Side-chain replacements in a minibinder against a DUF3800 protein

The target is a DUF3800 domain-containing protein from the archaeal family Thermococcaceae, and the sequence used here may be a single domain of it.

Target sequence: MSLVTVIDASENGKYLVIAIFSVEESRVNMVFQEVRGWIKHSKKLGKRKAKYYQAFEQRFPRIKELAHYSNAFRVKKTSRAKEFPRSFWNALDMLVNSSSLIIVDDKLVRVISRRYPSSTIIAEGKVNKSKKQLLIMALLADNIANYVRLYGDYDLIRKG

The binder is an 85-residue miniprotein that meets the target mainly through two helices.

Starting design: QLFENVELTDEQRAEFKRLKANLFNLGSKFDKADEEYKKAEGGSKKERKKAEKEVEKYEKKLEKAWEKMHEFWDRVEEEEEEKNQ

In silico complex, binder last:
């Protein structure tokens, strides 16, 4: 089994939400086809955009069906440091050895690379622009993290 | 140790559904206010200020609703931690 795994985070105020989405390499194009044409980076949505996220709720179940793993994790920001939950690290421990590629939010790449030094981990900002399917995977993780941060529905997101 | 498969009680699920419905309702009202604010950019100073005030109103209501959702999850997590101690 050869997975492409994407990790992105969204934060506001006291909380950080980290999304993990993982799919077999053979299914990356199927995910791309399900999301192309409508998916947008959260930065381009402006504030809330409730209509967008209502549509996301209608579309995501089909995308989740293609996934190997999908989840989001809420992280409380303490006064001195972020402490990622054990469940987040347990999920990555199960995924990294089967992942041929891990694409990570620029802000998290250092922490994750330190824990998994033998894995092929690249920062989202360093993904080649011609790799449209991989860029779409990163956009999906961005959307998951922001959706959960704004609307709190972990059950919609969770598989695996 | 792990919070991966927290099962909400019927009461918790009902509260979650209310909180989520409220977030989407307020989000829709904010989106409408923001759209009207953008239309007002070419208008009078009075029109722009009125539209801006409406955006601020719903932005504040959304922040409160957002905080209530996170407080809900804090409580769910606290109850799970108590079970595992």
């Amino acid at each position: 089994m050869s997975l492409v795994t994407v990790i992105d985070a969204s934060e506001n105020g006291k909380y950080l939400v980290i999304a993990i989405f993982s799919v077999e390499e053979s299914r990356v194009n199927m995910v791309f086809q399900e999301v192309r044409g409508w998916i947008k980076h959260s930065k381009k949505l402006g504030k809330r955009k409730a209509k967008y996220y209502q549509a996301f709720e209608q579309r995501f179940p089909r995308i989740k069906e293609l996934a190997h793993y999908s989840n989001a994790f809420r992280v409380k920001k303490t006064s001195r440091a972020k402490e990622f939950p054990r469940s987040f690290w347990n999920a990555l421990d199960m995924l990294v050895n089967s992942s041929s590629l891990i694409i990570v939010d620029d802000k998290l790449v250092r922490v994750i690379s330190r824990r998994y030094p033998s894995s092929t981990i690249i920062a989202e900002g360093k993904v080649n622009k011609s790799k449209k399917q991989l860029l779409i995977m990163a956009l999906l993780a961005d959307n998951i993290a922001n959706y959960v941060r704004l609307y709190g529905d972990y059950d919609l997101i969770r598989k695996g | 140790q792990l919070f991966e498969n927290v099962e909400l009680t019927d009461e918790q699920r009902a509260e979650f559904k209310r909180l989520k419905a409220n977030l989407f309702n307020l989000g829709s009202k904010f989106d409408k206010a923001d759209e009207e604010y953008k239309k007002a950019e070419g208008g009078s100073k009075k029109e722009r200020k009125k539209a801006e005030k409406e955006v601020e109103k719903y932005e504040k209501k959304l922040e409160k609703a957002w905080e209530k959702m996170h407080e809900f999850w804090d409580r769910v997590e606290e109850e799970e931690e108590e079970k595992n101690q």

The site spans helices, strands and loops. One side is formed by the target's Lys47 to Glu57, a stretch rich in basic residues. The middle is formed by Arg149 to Asp155, including Tyr151, and the other side by Tyr15, Arg74 and Lys76. All structures and effects on binding described here come from computational prediction, not from experiment. Each mutant is built on and compared with the baseline, the best design up to that point.

1. Replacing serine 28 with phenylalanine, in the binder's first helix, is predicted to improve binding. The serine only grazes the target's Ala50, whereas the ring lies against Ala50, Lys51 and Gln54. It probably fills an underused space, covering the alanine methyl group and the hydrocarbon portions of the longer side chains. Nearby, binder Asp31 shifts from the target's Lys49 to Arg48, which also gains binder Asp34 and loses binder Leu62. Phe28 is carried forward in the new baseline.

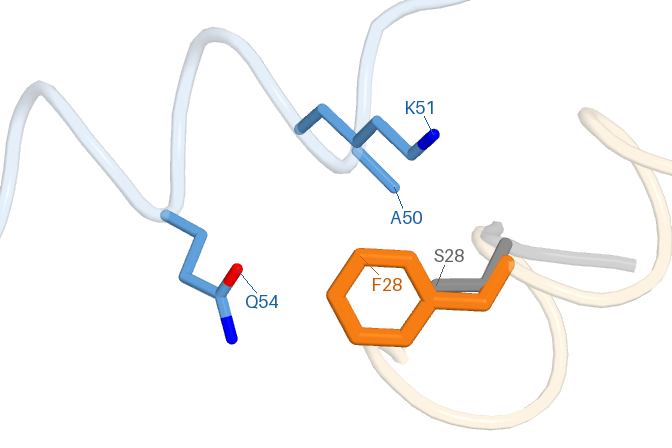
Serine 28 to phenylalanine beside target Ala50, Lys51 and Gln54, with the old side chain in gray, the new one in orange and target residues in blue. Dashes in these pictures mark polar contacts in a single prediction; some don't hold up in repeat predictions, and the text doesn't count them.

2. Phenylalanine 16 to isoleucine, also in the first helix, leaves predicted binding about the same. The phenylalanine rests on the target's Gly152 and Asp153, while the shorter isoleucine hardly reaches Gly152. Binder Met69 now settles against the target's Tyr151 and Gly152, which may make up for the missing ring. The baseline keeps Phe16.

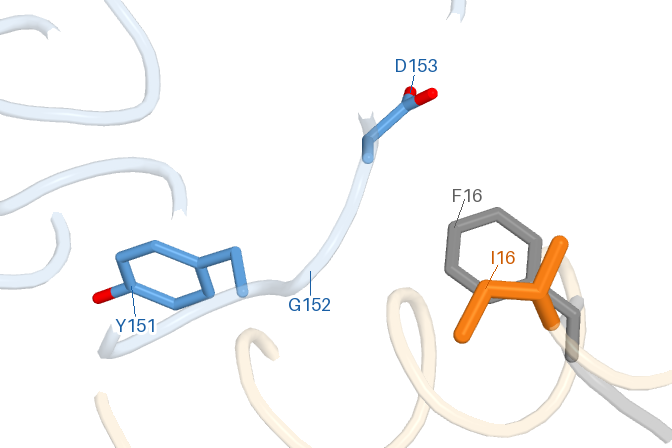
Phenylalanine 16 to isoleucine, with target Tyr151, Gly152 and Asp153.

3. Aspartate 74 to tryptophan together with glutamate 77 to lysine is predicted to destabilize the complex severely. In the baseline, both second-helix acids form salt bridges with the target's Arg74, and binder Asp74 also hydrogen-bonds to its Tyr15. The tryptophan lies against the target's Arg74 and Lys76 but cannot balance their charge, and the lysine finds no lasting partner. Binder His70 also loses its hydrogen bond to the target's Arg149 backbone. Removing acids from a basic patch is the likely cost, though neither replacement is tested alone. Both are dropped.

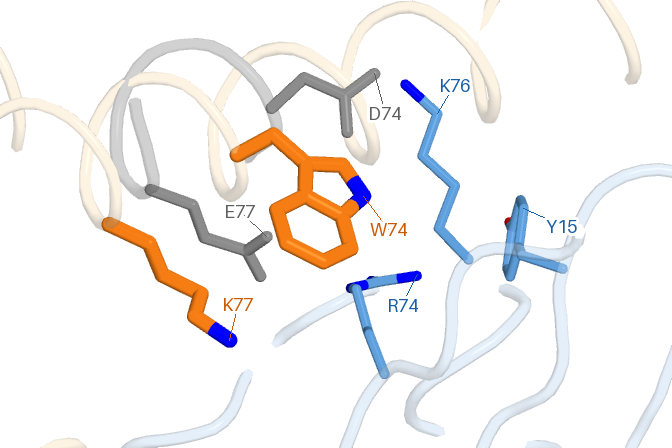
Aspartate 74 to tryptophan and glutamate 77 to lysine, with target Tyr15, Arg74 and Lys76.

4. With aspartate 31 changed to serine in the first helix, the mutant performs much like the baseline in silico. The aspartate touches the target's Arg48 and hydrogen-bonds to the Ala50 backbone, while the serine bonds to the Lys47 backbone instead. One backbone bond appears to stand in for the other, so the negative charge may not be essential here. Asp31 stays.

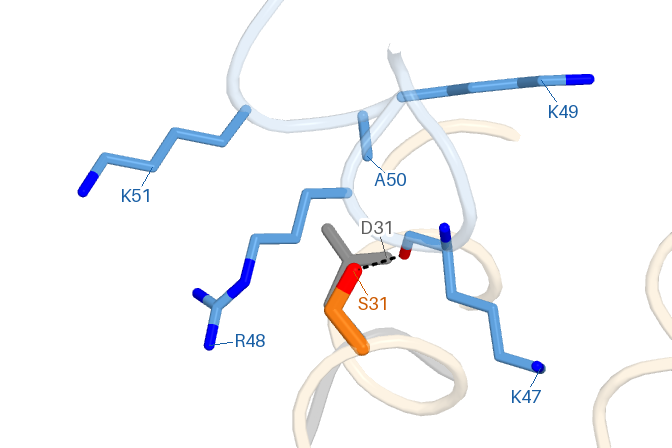
Aspartate 31 to serine, with the target segment from Lys47 to Lys51.

5. The mutant combining phenylalanine 24 to valine and methionine 69 to phenylalanine is predicted to bind far worse. Binder Phe24, in the first helix, nestles among the target's Tyr53, Gln54, Glu57 and Tyr151, and valine reaches only Tyr151. The new ring at 69, in the second helix, presses on Tyr151 and Gly152, which the methionine merely brushes. The space vacated at 24 is a plausible cause, but a poor fit at 69 cannot be excluded. Neither replacement is kept.

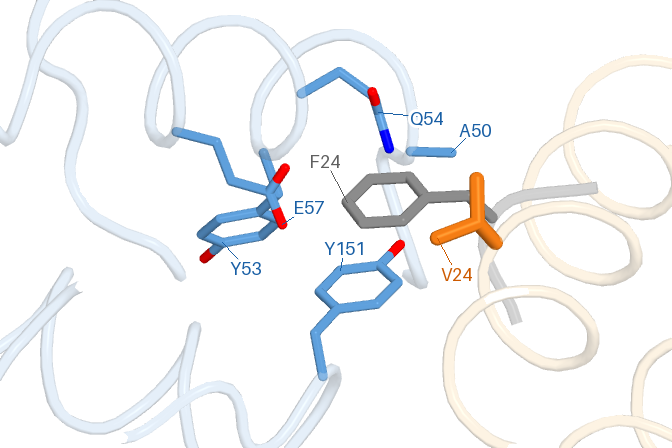
Phenylalanine 24 to valine, with target Ala50, Tyr53, Gln54, Glu57 and Tyr151.

6. Arginine 13 to leucine, in the first helix, makes no appreciable difference to predicted binding. The salt bridge to the target's Asp155 disappears, and the leucine forms no stable contact. This ion pair seems to contribute little, as is common where water competes for both charges. The baseline is unchanged.

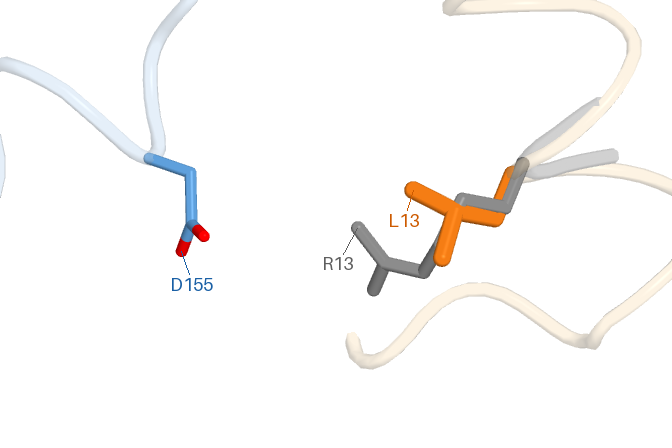
Arginine 13 to leucine, with target Asp155.

7. Changing both glutamine 1 and lysine 20 to phenylalanine is predicted to impair binding drastically. In the baseline, the terminal Gln1 touches the target's Pro85 and Ser87, and Lys20 in the first helix bridges its Glu57 and Asp153. The mutant cannot be placed reliably on the target, so its contacts are unknown. Exchanging a positive charge for a bulky ring between two acids is the more natural suspect, although the pair does not separate the effects. Both are discarded.

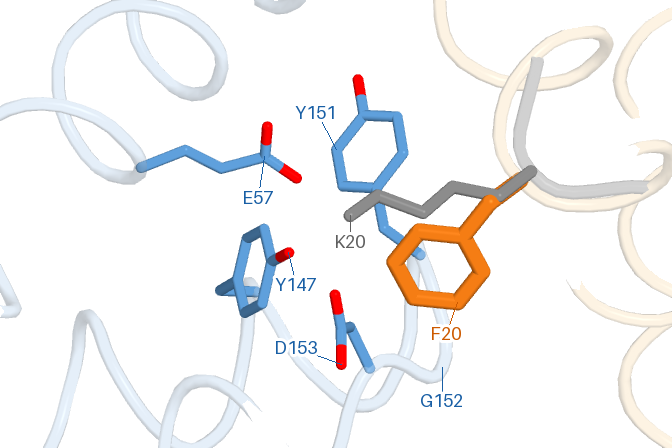
Lysine 20 to phenylalanine, with the mutant laid onto the earlier design's pose near target Glu57, Tyr147, Tyr151, Gly152 and Asp153.

8. Glutamate 4 to leucine, in the binder's N-terminal loop, neither stabilizes nor destabilizes the modelled complex. The glutamate has no persistent partner. With leucine, the side chain meets the target's Phe73 and Tyr154, and the backbone hydrogen-bonds to its Arg158. The cost of ordering a flexible tail may cancel what these contacts offer. Glu4 is retained.

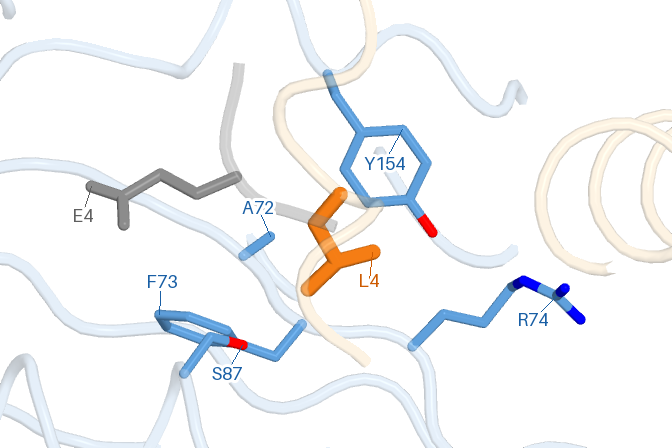
Glutamate 4 to leucine, with the old binder laid onto the new pose near target Phe73, Arg74, Ser87 and Tyr154.

9. For glutamine 1 to leucine, predicted binding is essentially unchanged. Contact with the target's Pro85 and Ser87 gives way to a hydrogen bond from the binder's backbone to Ser87. The terminus evidently does not need glutamine, which strengthens the suspicion that losing Lys20 harmed mutant 7. The baseline keeps Gln1.

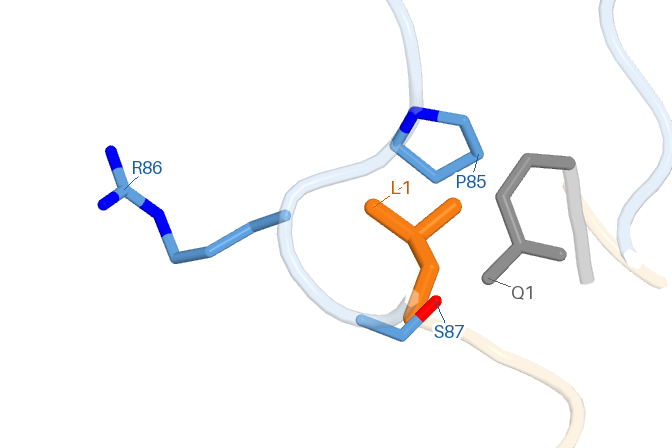
Glutamine 1 to leucine, with the old binder laid onto the new pose near target Pro85, Arg86 and Ser87.

10. Histidine 70 to asparagine, in the second helix, is predicted to bind about as well as the baseline. Both residues lie against the target's Tyr15. The histidine's hydrogen bond to the Arg149 backbone is lost, and one appears between the binder's backbone and the target's Arg74. A smaller polar residue therefore seems adequate here, but His70 stays.

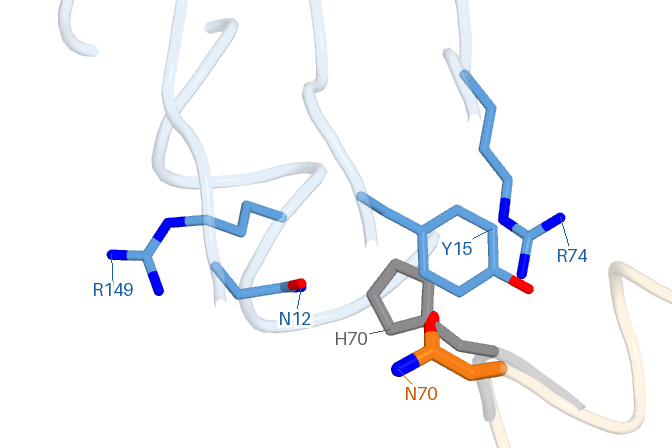
Histidine 70 to asparagine, with target Asn12, Tyr15, Arg74 and Arg149.

11. Phenylalanine 16 to tyrosine, paired with phenylalanine 28 to leucine, underperforms in silico by a wide margin. The tyrosine hydrogen-bonds to the target's Asp153 but no longer rests on Gly152. The leucine keeps the target's Ala50 and Lys51 and gives up Gln54. Reduced coverage at 28 would agree with mutant 1, yet these modest contact changes do not fully explain so large a drop, and fitting the tyrosine hydroxyl may carry its own cost. Both phenylalanines remain in the baseline.

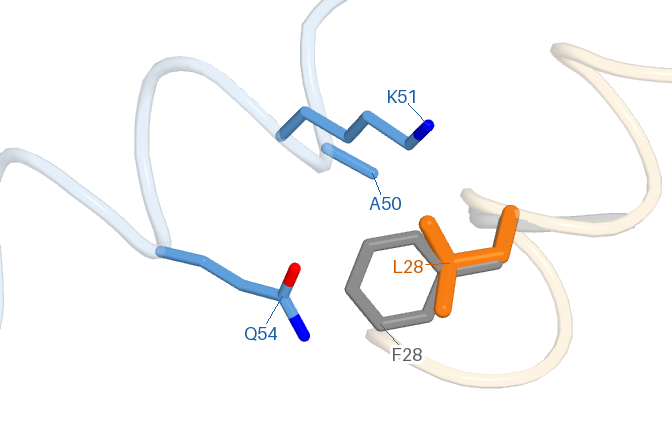
Phenylalanine 28 to leucine, with target Ala50, Lys51 and Gln54.

12. Glutamine 1 to glutamate with phenylalanine 28 to lysine is predicted to destabilize the complex. The glutamate holds no regular contact where the glutamine touched the target's Pro85 and Ser87. The lysine only skims the target's Ala50 and Gln54, and it brings positive charge toward an already basic stretch. Since position 1 tolerates leucine, the lost ring is the likelier cause, though glutamate is not tested alone. Neither is adopted.

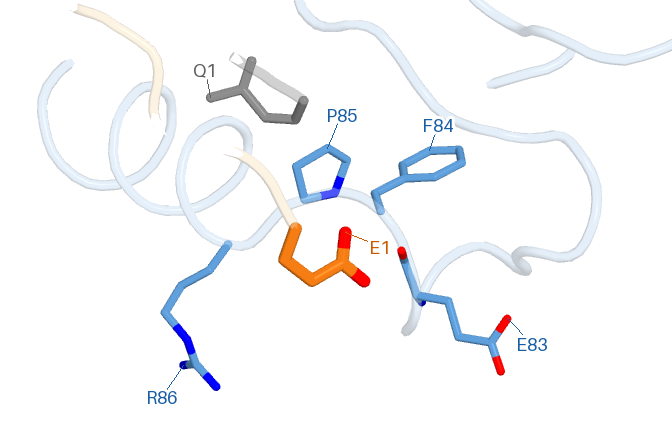
Glutamine 1 to glutamate, with the old binder laid onto the new pose near target Glu83, Phe84, Pro85 and Arg86.

13. Leucine 2 to isoleucine has no clear effect on predicted binding. In the baseline this loop residue has no settled contact, and the isoleucine makes only a glancing one with the target's Ser87. Moving a side-chain branch so far from the main interface probably matters little. The baseline stands.

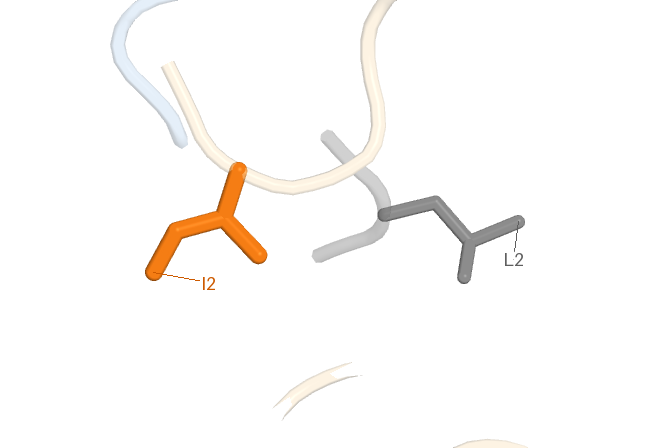
Leucine 2 to isoleucine, with the old binder laid onto the new pose and no target residue close enough to be drawn.

14. Leucine 2 to asparagine, combined with leucine 23 to serine, outperforms the baseline in silico. The asparagine rests on the target's Ser87, where the leucine had no firm hold, and the backbone of binder Glu4 gains a hydrogen bond to the target's Arg158. In the first helix, Ser23 still touches the target's Tyr151, and binder Met69 now lies against that ring too. Binder Lys38 comes near the like-charged target Arg48, normally a liability. A better-seated tail or more room around Tyr151 could explain the gain, and neither replacement can be credited alone. Both join Phe28 in the new baseline.

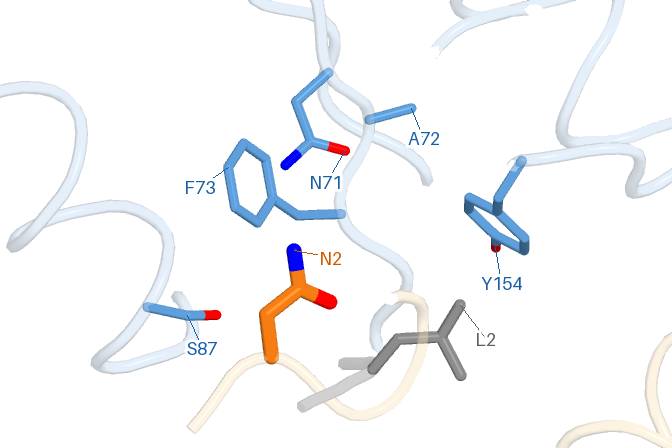
Leucine 2 to asparagine, with target Asn71, Ala72, Phe73, Ser87 and Tyr154.

15. Glutamate 4 to valine plus glycine 27 to leucine is predicted to bind much worse. The valine loses the contacts that Glu4 now makes with the target's Phe73 and Arg158. In the first helix, Gly27 scarcely meets the target's Ala50, while leucine pushes against Lys49, Ala50 and Tyr151. The neighboring binder Phe28 loses Ala50 and Gln54, suggesting that the added bulk wedges the helix away. The tail may contribute as well, and both replacements are set aside.

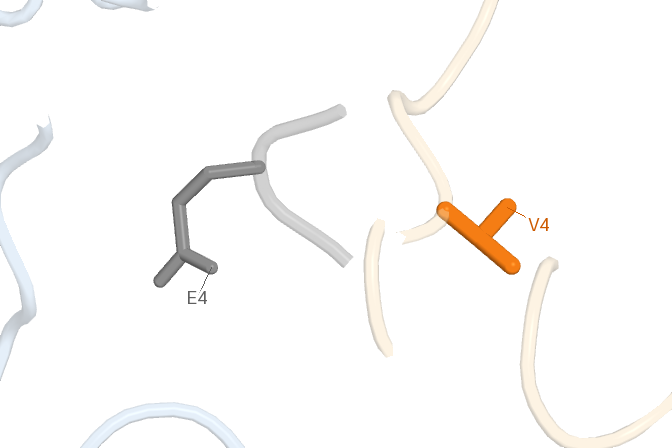
Glutamate 4 to valine, with the old binder laid onto the new pose and no target residue close enough to be drawn.

16. Glutamate 67 to lysine with aspartate 74 to leucine, both in the second helix, is predicted to impair binding. The lysine leans on the target's Tyr15 but gives up the glutamate's salt bridge to Lys14. The leucine keeps none of the aspartate's bonds to the target's Tyr15, Arg74 and Lys76. Binder Glu77 also separates from the target's Arg74, and binder His70 from its Arg149. As in mutant 3, removing acids seems to loosen a wider polar network, with each replacement's share unresolved. The baseline keeps both acids.

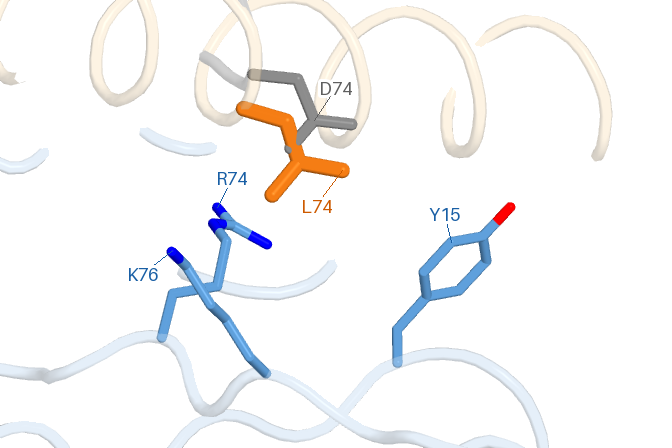
Aspartate 74 to leucine, with target Tyr15, Arg74 and Lys76.

The best design overall is mutant 14, which carries serine 28 to phenylalanine, leucine 2 to asparagine and leucine 23 to serine. It is predicted to bind better than the starting design, and its interface is modelled with confidence.

Final design: QNFENVELTDEQRAEFKRLKANSFNLGFKFDKADEEYKKAEGGSKKERKKAEKEVEKYEKKLEKAWEKMHEFWDRVEEEEEEKNQ

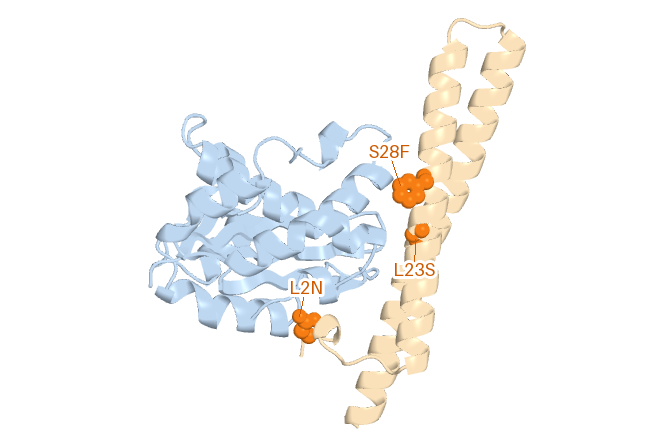
The whole final complex, with the target in pale blue, the binder in pale orange and side chains that differ from the start as orange spheres.

Against this target, the predictions favor aromatic coverage from the binder's first helix. Phe28, over the target's Ala50, Lys51 and Gln54, has the most direct support, because it is introduced alone. Phe24, among the target's Tyr53, Gln54, Glu57 and Tyr151, also appears important. Small residues seem to suit binder positions 23 and 27 beside these rings.

The predictions also favor matched charges: binder Lys20 between the target's Glu57 and Asp153, binder Asp74 and Glu77 facing the target's Arg74, and binder Glu67 facing Lys14. This evidence comes from paired replacements, so the weight of each position is uncertain. Binder Trp66 and Trp73 lie on the target's Leu150 and Tyr154, respectively, but are never varied.

The single replacements tried at binder positions 1, 2, 4, 13, 16, 31 and 70 change predicted binding little, even when they add or remove a contact. The changes to avoid, judging from the mutants predicted to bind worse, are giving up the ring at 24 or 28, adding bulk at 27, removing the positive charge at 20, and stripping acids from the face of the second helix that meets the target's basic residues.